A single tryptophan lies among the many leucines, valines and methionines of this site on the MAGE domain of human melanoma-associated antigen 10. The binder is a helical miniprotein of 93 residues.

Target sequence: IDEKVTDLVQFLLFKYQMKEPITKAEILESVIRNYEDHFPLLFSEASECMLLVFGIDVKEVDPTGHSFVLVTSLGLTYDGMLSDVQSMPKTGILILILSIVFIEGYCTPEEVIWEALNMMGLYDGMEHLIYGEPRKLLTQDWVQENYLEYRQVPGSDPARYEFLWGPRAHAEIRKMSLLKFLAKVNGSDPRSFPLWYEEA

Starting binder: MDELERRRLELAKKFVKMMKEKGFSESKLKEANDLLKEFEKALKSGDKKKIDRTYKEVMFYVIASIVFNDLRKLSGGNIKNLYKKVKGLDKMN

A model of the two together, with the target as the first chain:
Amino acid sequence: IDEKVTDLVQFLLFKYQMKEPITKAEILESVIRNYEDHFPLLFSEASECMLLVFGIDVKEVDPTGHSFVLVTSLGLTYDGMLSDVQSMPKTGILILILSIVFIEGYCTPEEVIWEALNMMGLYDGMEHLIYGEPRKLLTQDWVQENYLEYRQVPGSDPARYEFLWGPRAHAEIRKMSLLKFLAKVNGSDPRSFPLWYEEA
Amino acid sequence: MDELERRRLELAKKFVKMMKEKGFSESKLKEANDLLKEFEKALKSGDKKKIDRTYKEVMFYVIASIVFNDLRKLSGGNIKNLYKKVKGLDKMN
Repeated sequence: IDEKVTDLVQFLLFKYQMKEPITKAEILESVIRNYEDHFPLLFSEASECMLLVFGIDVKEVDPTGHSFVLVTSLGLTYDGMLSDVQSMPKTGILILILSIVFIEGYCTPEEVIWEALNMMGLYDGMEHLIYGEPRKLLTQDWVQENYLEYRQVPGSDPARYEFLWGPRAHAEIRKMSLLKFLAKVNGSDPRSFPLWYEEA
Repeated sequence: MDELERRRLELAKKFVKMMKEKGFSESKLKEANDLLKEFEKALKSGDKKKIDRTYKEVMFYVIASIVFNDLRKLSGGNIKNLYKKVKGLDKMN
């Protein structure tokens, strides 16, 4: 089962890279042969991984449920992939960071972000297979993409830094959509969190 | 074989070796090696489109396998657990 979930995730990532739609028949014939009875579980698990790890939504195209497309979550226009360089979608971690900053009131000490990244296996000063150098990604790449702002906390000595949403994140992400995403991930109704619900 | 293609081959071999070192099943390792061989075959052919496609196939297979495996180990088998452990998001509970 776990190996088949992984196989399906990598099939979906490849299709995402190639910008190709997907059919249930393709999945059954190419990836889940001999496991057809497990299709609902495998597809659900793989879709969850696509969303939580890579920030990619698996969306049903027609009412019969037999074809799907792959799009960035929350309407983001960025996935960190370059057409001339082999890379993986980085959107999942970006959404996680933007979510934390949102919950913390749009301004978050970098230590809070690093604690979260450490739980995801990303460490300052260590190369990551997907993300490369995480510090460069956070403080340079995503700042240059206008998704994050990285600034010194005023008056701090020694200097301490904080992250904020950049103008591109403000422009692209509807706060209610993010709140619904977070509630779904936590198994909650967004209306059960009045502070953030009023903010959205 | 040009310098970019040489670097891609070295990288693909490194990642397949990494899968072996992480103790993936014989089935997963066989698939990774088969994809690597198709990439090597494409390199000998000189067909630029086939080279690009086979490179992407082996790299997505190996990288997704390694990343998914590492994340499930960190999560105790459930990726949602990582999100629940992240400070700030636990305030939603």

Every structure and binding outcome here is a prediction, with no affinity measurement behind it.

## Trial 1: I79M and K87R

Both edits fall in helix 4 of the starting binder, which has no reliable placement on the target. Predicted binding is probably weaker. The variant cannot be placed either, so there are no contacts to interpret, and the start remains the current lead.

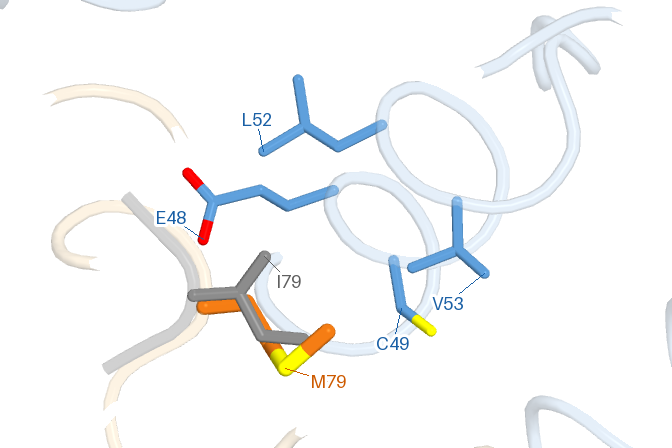
Binder edit I79M near target E48, C49, L52 and V53, with the old side chain gray, the new one orange and target residues blue. Only one of the repeated predictions is pictured each time, with dashes for its possible hydrogen bonds; the text follows the consensus of the predictions, so the two can differ.

## Trial 2: F15A, S65N and K87L

These edits span binder helices 1, 3 and 4, with no trustworthy earlier contacts to compare. Computed binding goes up sharply, and all three are carried forward. The binder now docks with A15 against target L129, N65 against target T6, and L87 among target L96, S99, I103 and V185. That hydrophobic pocket plausibly suits leucine far better than a charged lysine, though the three contributions cannot be separated.

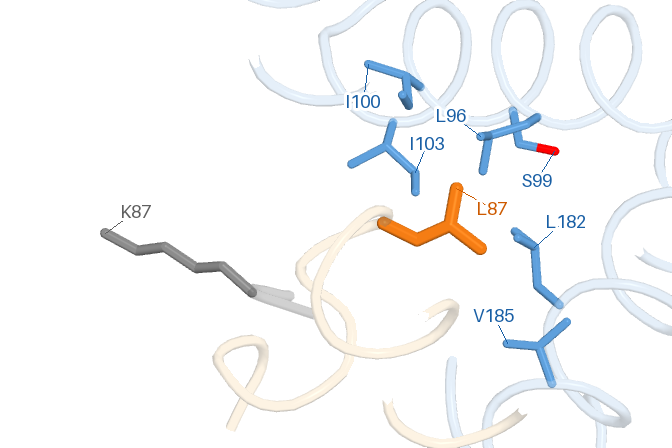
K87L among target L96, S99, I103 and V185, with the old binder superimposed on the new pose.

## Trial 3: N65L and V86Y

Binder N65 touches target T6, while V86 nestles against target L96, A116, M119 and M120. The pair of edits is predicted to weaken binding and is dropped. L65 still meets T6, but Y86 leaves A116 and hydrogen-bonds to the backbone of both methionines. The ring may be too large for the pocket, or position 65 may prefer a polar group.

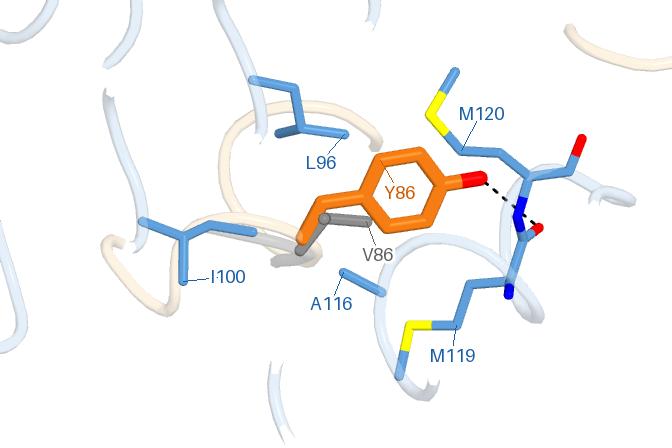
V86Y beside target L96, A116, M119 and M120.

## Trial 4: K84S

The binder's K84 rests against target N186. With serine there, computed binding is essentially unchanged, and lysine stays. S84 hydrogen-bonds to the same asparagine, apparently exchanging one modest contact for another.

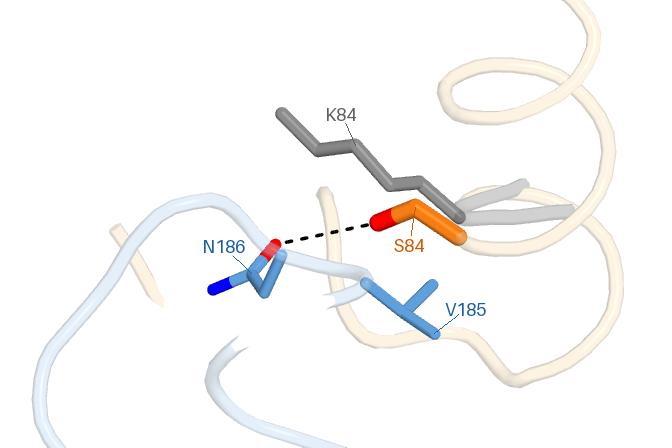
K84S next to target V185 and N186.

## Trial 5: K80E

Binder K80 contacts target E48 and V185 and hydrogen-bonds to the backbone of target K184. Reversing its charge leaves the modelled interaction about level, and the edit is not kept. E80 loses the hydrogen bond and sits near the like-charged E48, so the contacts do not explain this tolerance.

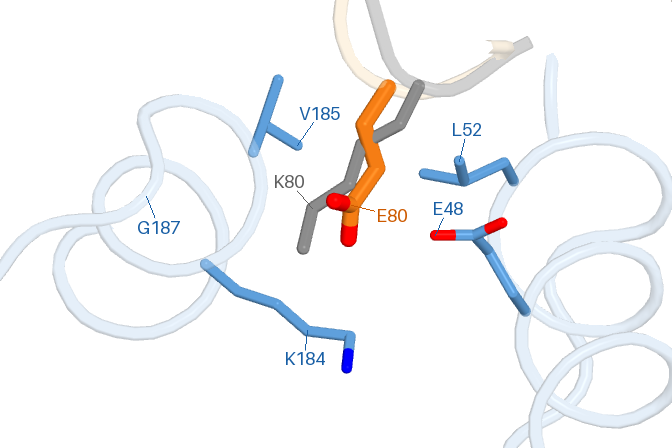
K80E near target E48, K184 and V185.

## Trial 6: V86I

Binder V86 occupies the pocket formed by target L96, A116, M119 and M120. Predicted binding holds steady with isoleucine, so the current lead keeps valine. I86 touches the same residues, suggesting room for an extra carbon but no reward for it.

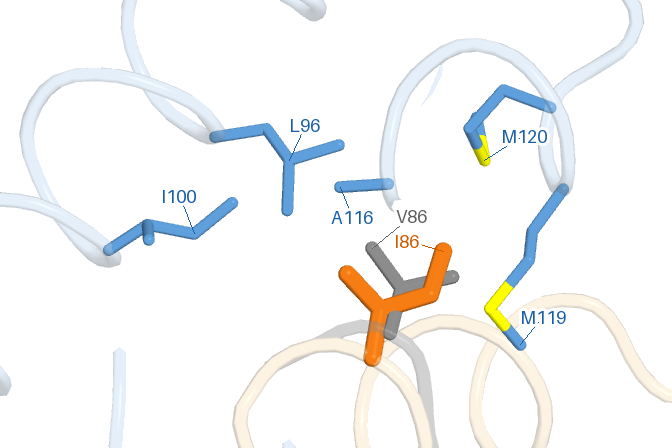
V86I among target L96, A116, M119 and M120.

## Trial 7: Y55F and Y83F

Both binder tyrosines hydrogen-bond to target backbone, Y55 at V85 and Q86, and Y83 at L52. The modelled interaction probably gets weaker, and both tyrosines stay. F55 only grazes the target loop, while F83 lies against target L52, V53 and M120 without a hydrogen bond. One or both hydroxyls may help anchor the binder.

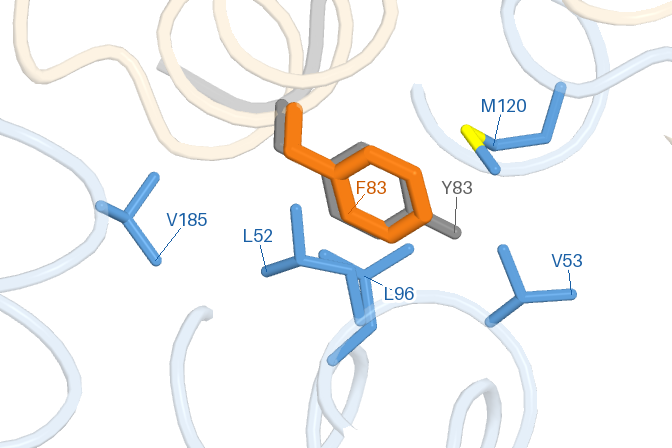
Y83F beside target L52, V53, L96 and M120.

## Trial 8: Y61F

Binder Y61 lies against target Q10. Removing its hydroxyl makes computed binding go down, so the edit is discarded. F61 still touches Q10, leaving no clear local explanation, although binder helix 1 loses contacts with target V85 and Q86.

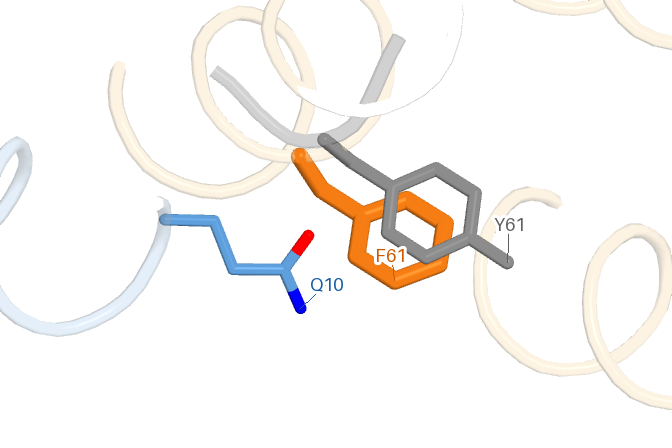
Y61F next to target Q10.

## Trial 9: V67M and L82K

Binder V67 meets target I130, and L82 covers target M120. Predicted binding is weaker, and neither edit is kept. Both new residues retain those partners, and K82 adds a hydrogen bond to the backbone of target M119. A charge beside nonpolar methionines may cost more than that bond returns, though the longer M67 could also be responsible.

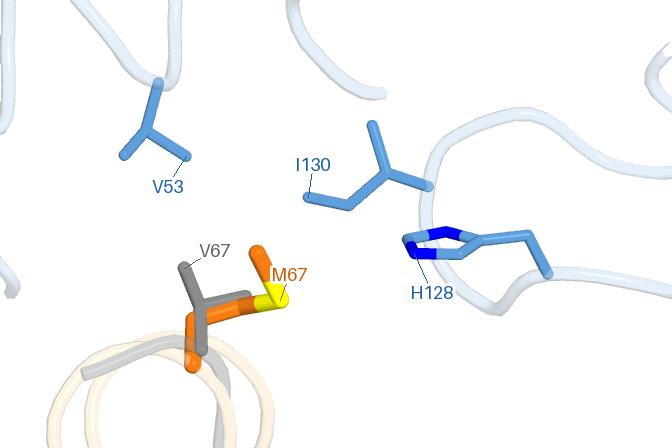
V67M near target V53, H128 and I130.

## Trial 10: L4Y, F60K and R72K

Binder L4 touches target V85, F60 spreads across target L13, F14, Q17 and M88, and R72 forms a salt bridge with target D2. Computed binding goes down steeply, leaving the current lead in place. Y4 makes only glancing contact, K60 leaves M88 and hydrogen-bonds to Q17, and K72 pairs with target E45 instead. Charge against L13 and F14 is one plausible cost, but any of the edits could contribute.

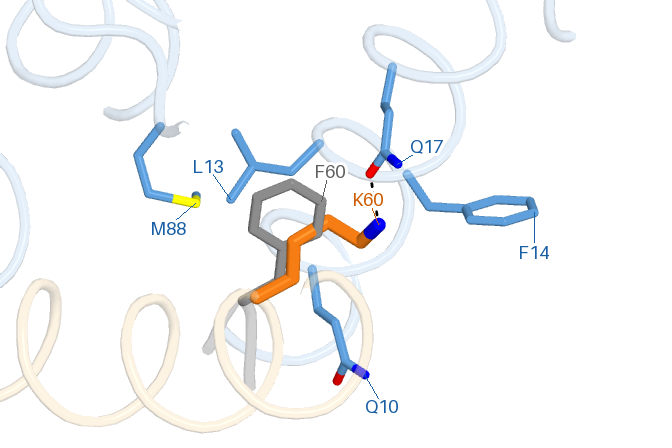
F60K beside target L13, F14, Q17 and M88.

## Trial 11: I63L

In binder helix 3, I63 contacts target F54, M88, L129 and I130. Leucine is predicted to strengthen binding and joins the current lead. L63 touches just M88 and L129 in this model, so more contact is not the explanation. Moving the branch away from the backbone may ease the fit, and leucine generally favors a helix more than isoleucine does.

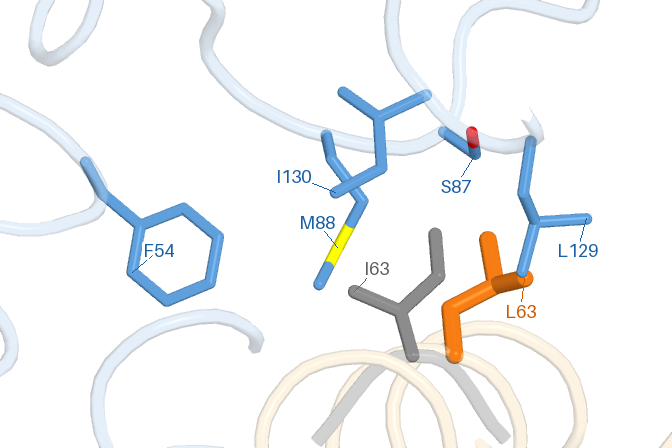
I63L among target F54, M88, L129 and I130.

## Trial 12: L63F, A64H and V86L

Binder L63 meets target M88 and L129, A64 faces target Q10, and V86 sits in its pocket by target A116. The modelled interaction gets much weaker, and the edits are dropped. F63 leaves L129 for target F54, I130 and Y131, H64 reaches target T6 and V9, and L86 keeps valine's partners. Binder K28 also loses its salt bridge to target D7. All three side chains grow, so crowding may shift the binder.

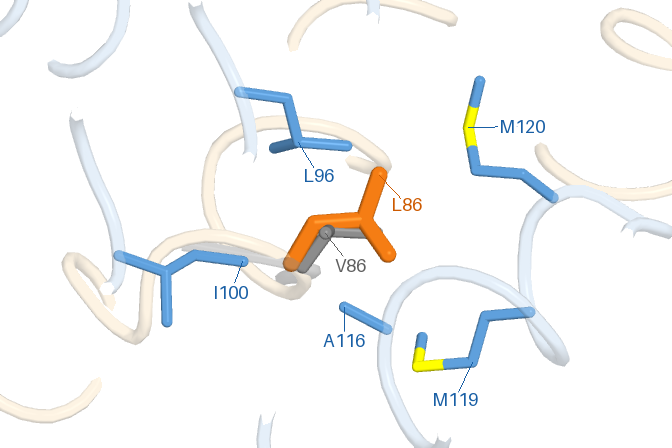
V86L among target L96, A116, M119 and M120.

## Trial 13: I66W

Binder I66 leans on target L129. With tryptophan, predicted binding is weaker, so isoleucine stays. W66 contacts target H128 and I130 instead, and binder M18 also loses L129. The bulky ring seems to disturb packing around that leucine.

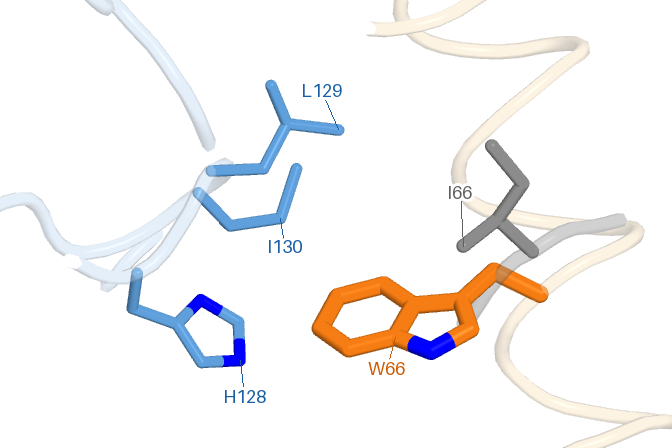
I66W beside target H128, L129 and I130.

## Trial 14: L11Y

From binder helix 1, L11 touches target V85. Computed binding goes up with tyrosine, which is carried forward. Y11 keeps V85, extends to target Q86 and L129, and hydrogen-bonds to the L129 backbone. The likely benefit is that one side chain now bridges two target loops, using both ring and hydroxyl.

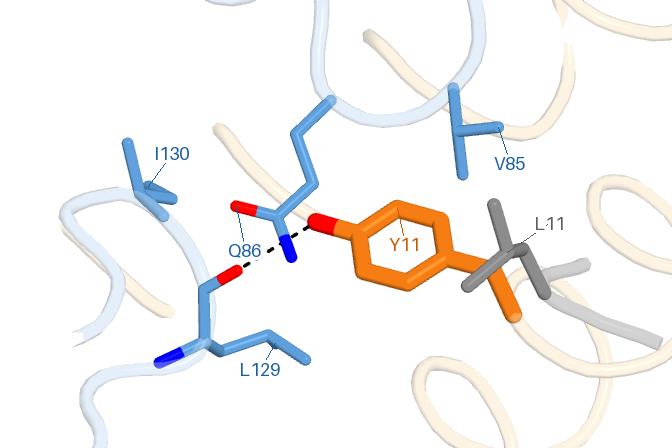
L11Y near target V85, Q86 and L129.

## Trial 15: M92Y

In the binder's tail, M92 lies against target F193 and W196. The edit makes no appreciable difference to predicted binding and is not adopted. Y92 keeps F193 but loses W196, which suggests the tryptophan contact is dispensable.

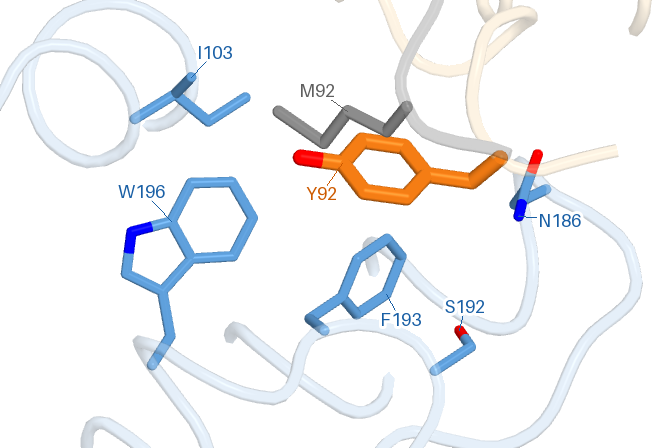
M92Y near target F193 and W196.

## Trial 16: K80E, V86L and L89F

Binder K80 now forms a salt bridge with target E48, V86 holds its usual pocket, and L89 touches target V185, N186 and F193. Together the edits are predicted to weaken binding greatly, and none is kept. E80 loses the bridge and approaches target E45, L86 retains valine's neighbors, and F89 extends to target I103 and L182. K80E alone was tolerated earlier, so suspicion falls more on the enlarged side chains. V86L features in two large losses but is never tested alone.

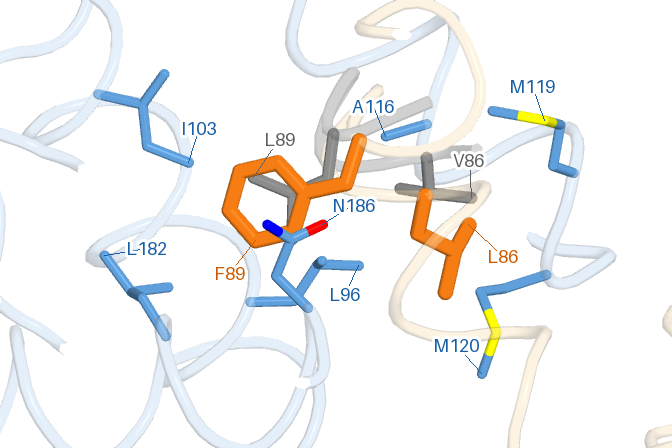
V86L and L89F with target L96, I103, M120 and L182.

## Trial 17: F60S and F68L

Binder F60 covers target L13, F14, Q17 and M88, while F68 contacts target V9, C49, V53 and F54. The modelled interaction gets stronger, and both edits are kept. S60 hydrogen-bonds to Q17 and the F14 backbone, and L68 settles against target T6, V9 and C49. Smaller side chains may let helix 3 seat more comfortably, though neither edit is isolated. K60 also bonded to Q17 in a losing variant, so that bond alone guarantees nothing.

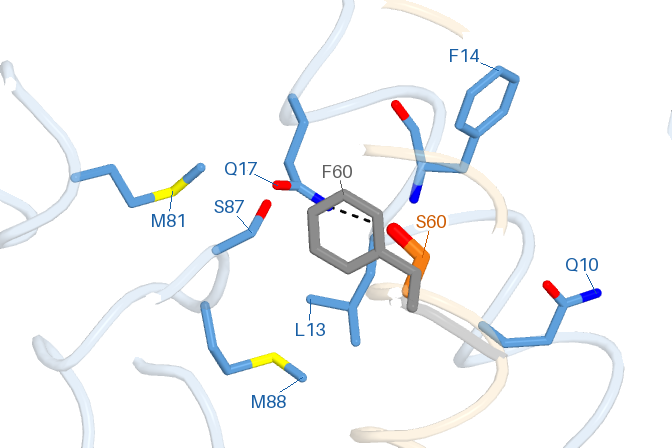
F60S beside target L13, F14 and Q17.

## The best design

The trial 17 variant ranks highest, carrying L11Y, F15A, F60S, I63L, S65N, F68L and K87L. Its interface is confidently modelled, and its predicted binding is far stronger than that of the start.

Final binder: MDELERRRLEYAKKAVKMMKEKGFSESKLKEANDLLKEFEKALKSGDKKKIDRTYKEVMSYVLANIVLNDLRKLSGGNIKNLYKKVLGLDKMN

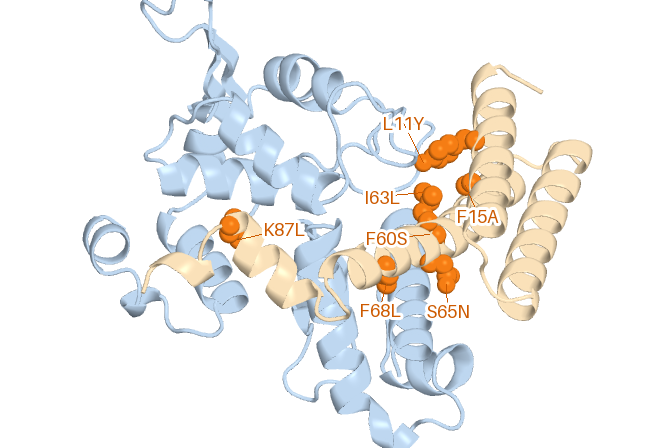
The final complex, with the target pale blue, the binder pale orange and side chains that differ from the start as orange spheres.

## What this target wants

The predictions favor a binder that lays helix 3 along the target's first helix and fills the neighboring hydrophobic pockets from helix 4. On helix 4, that means leucine at 87, valine or isoleucine at 86, and probably a nonpolar residue at 82. On helix 3, leucine at 63 has direct support, while serine at 60 and leucine at 68 are supported as a pair.

The models also favor binder tyrosines that reach target backbone, clearly at 11 and tentatively at 55 and 83. Tyrosine is preferred to phenylalanine at 61 too, for less obvious reasons. Binder positions 80, 84 and 92 each tolerate the single edit tried.

The predictions argue against tryptophan at binder position 66. With less certainty, because those edits come in groups, they also disfavor lysine at 60 or 82, added bulk at 63, 64 or 89, and leucine or tyrosine at 86.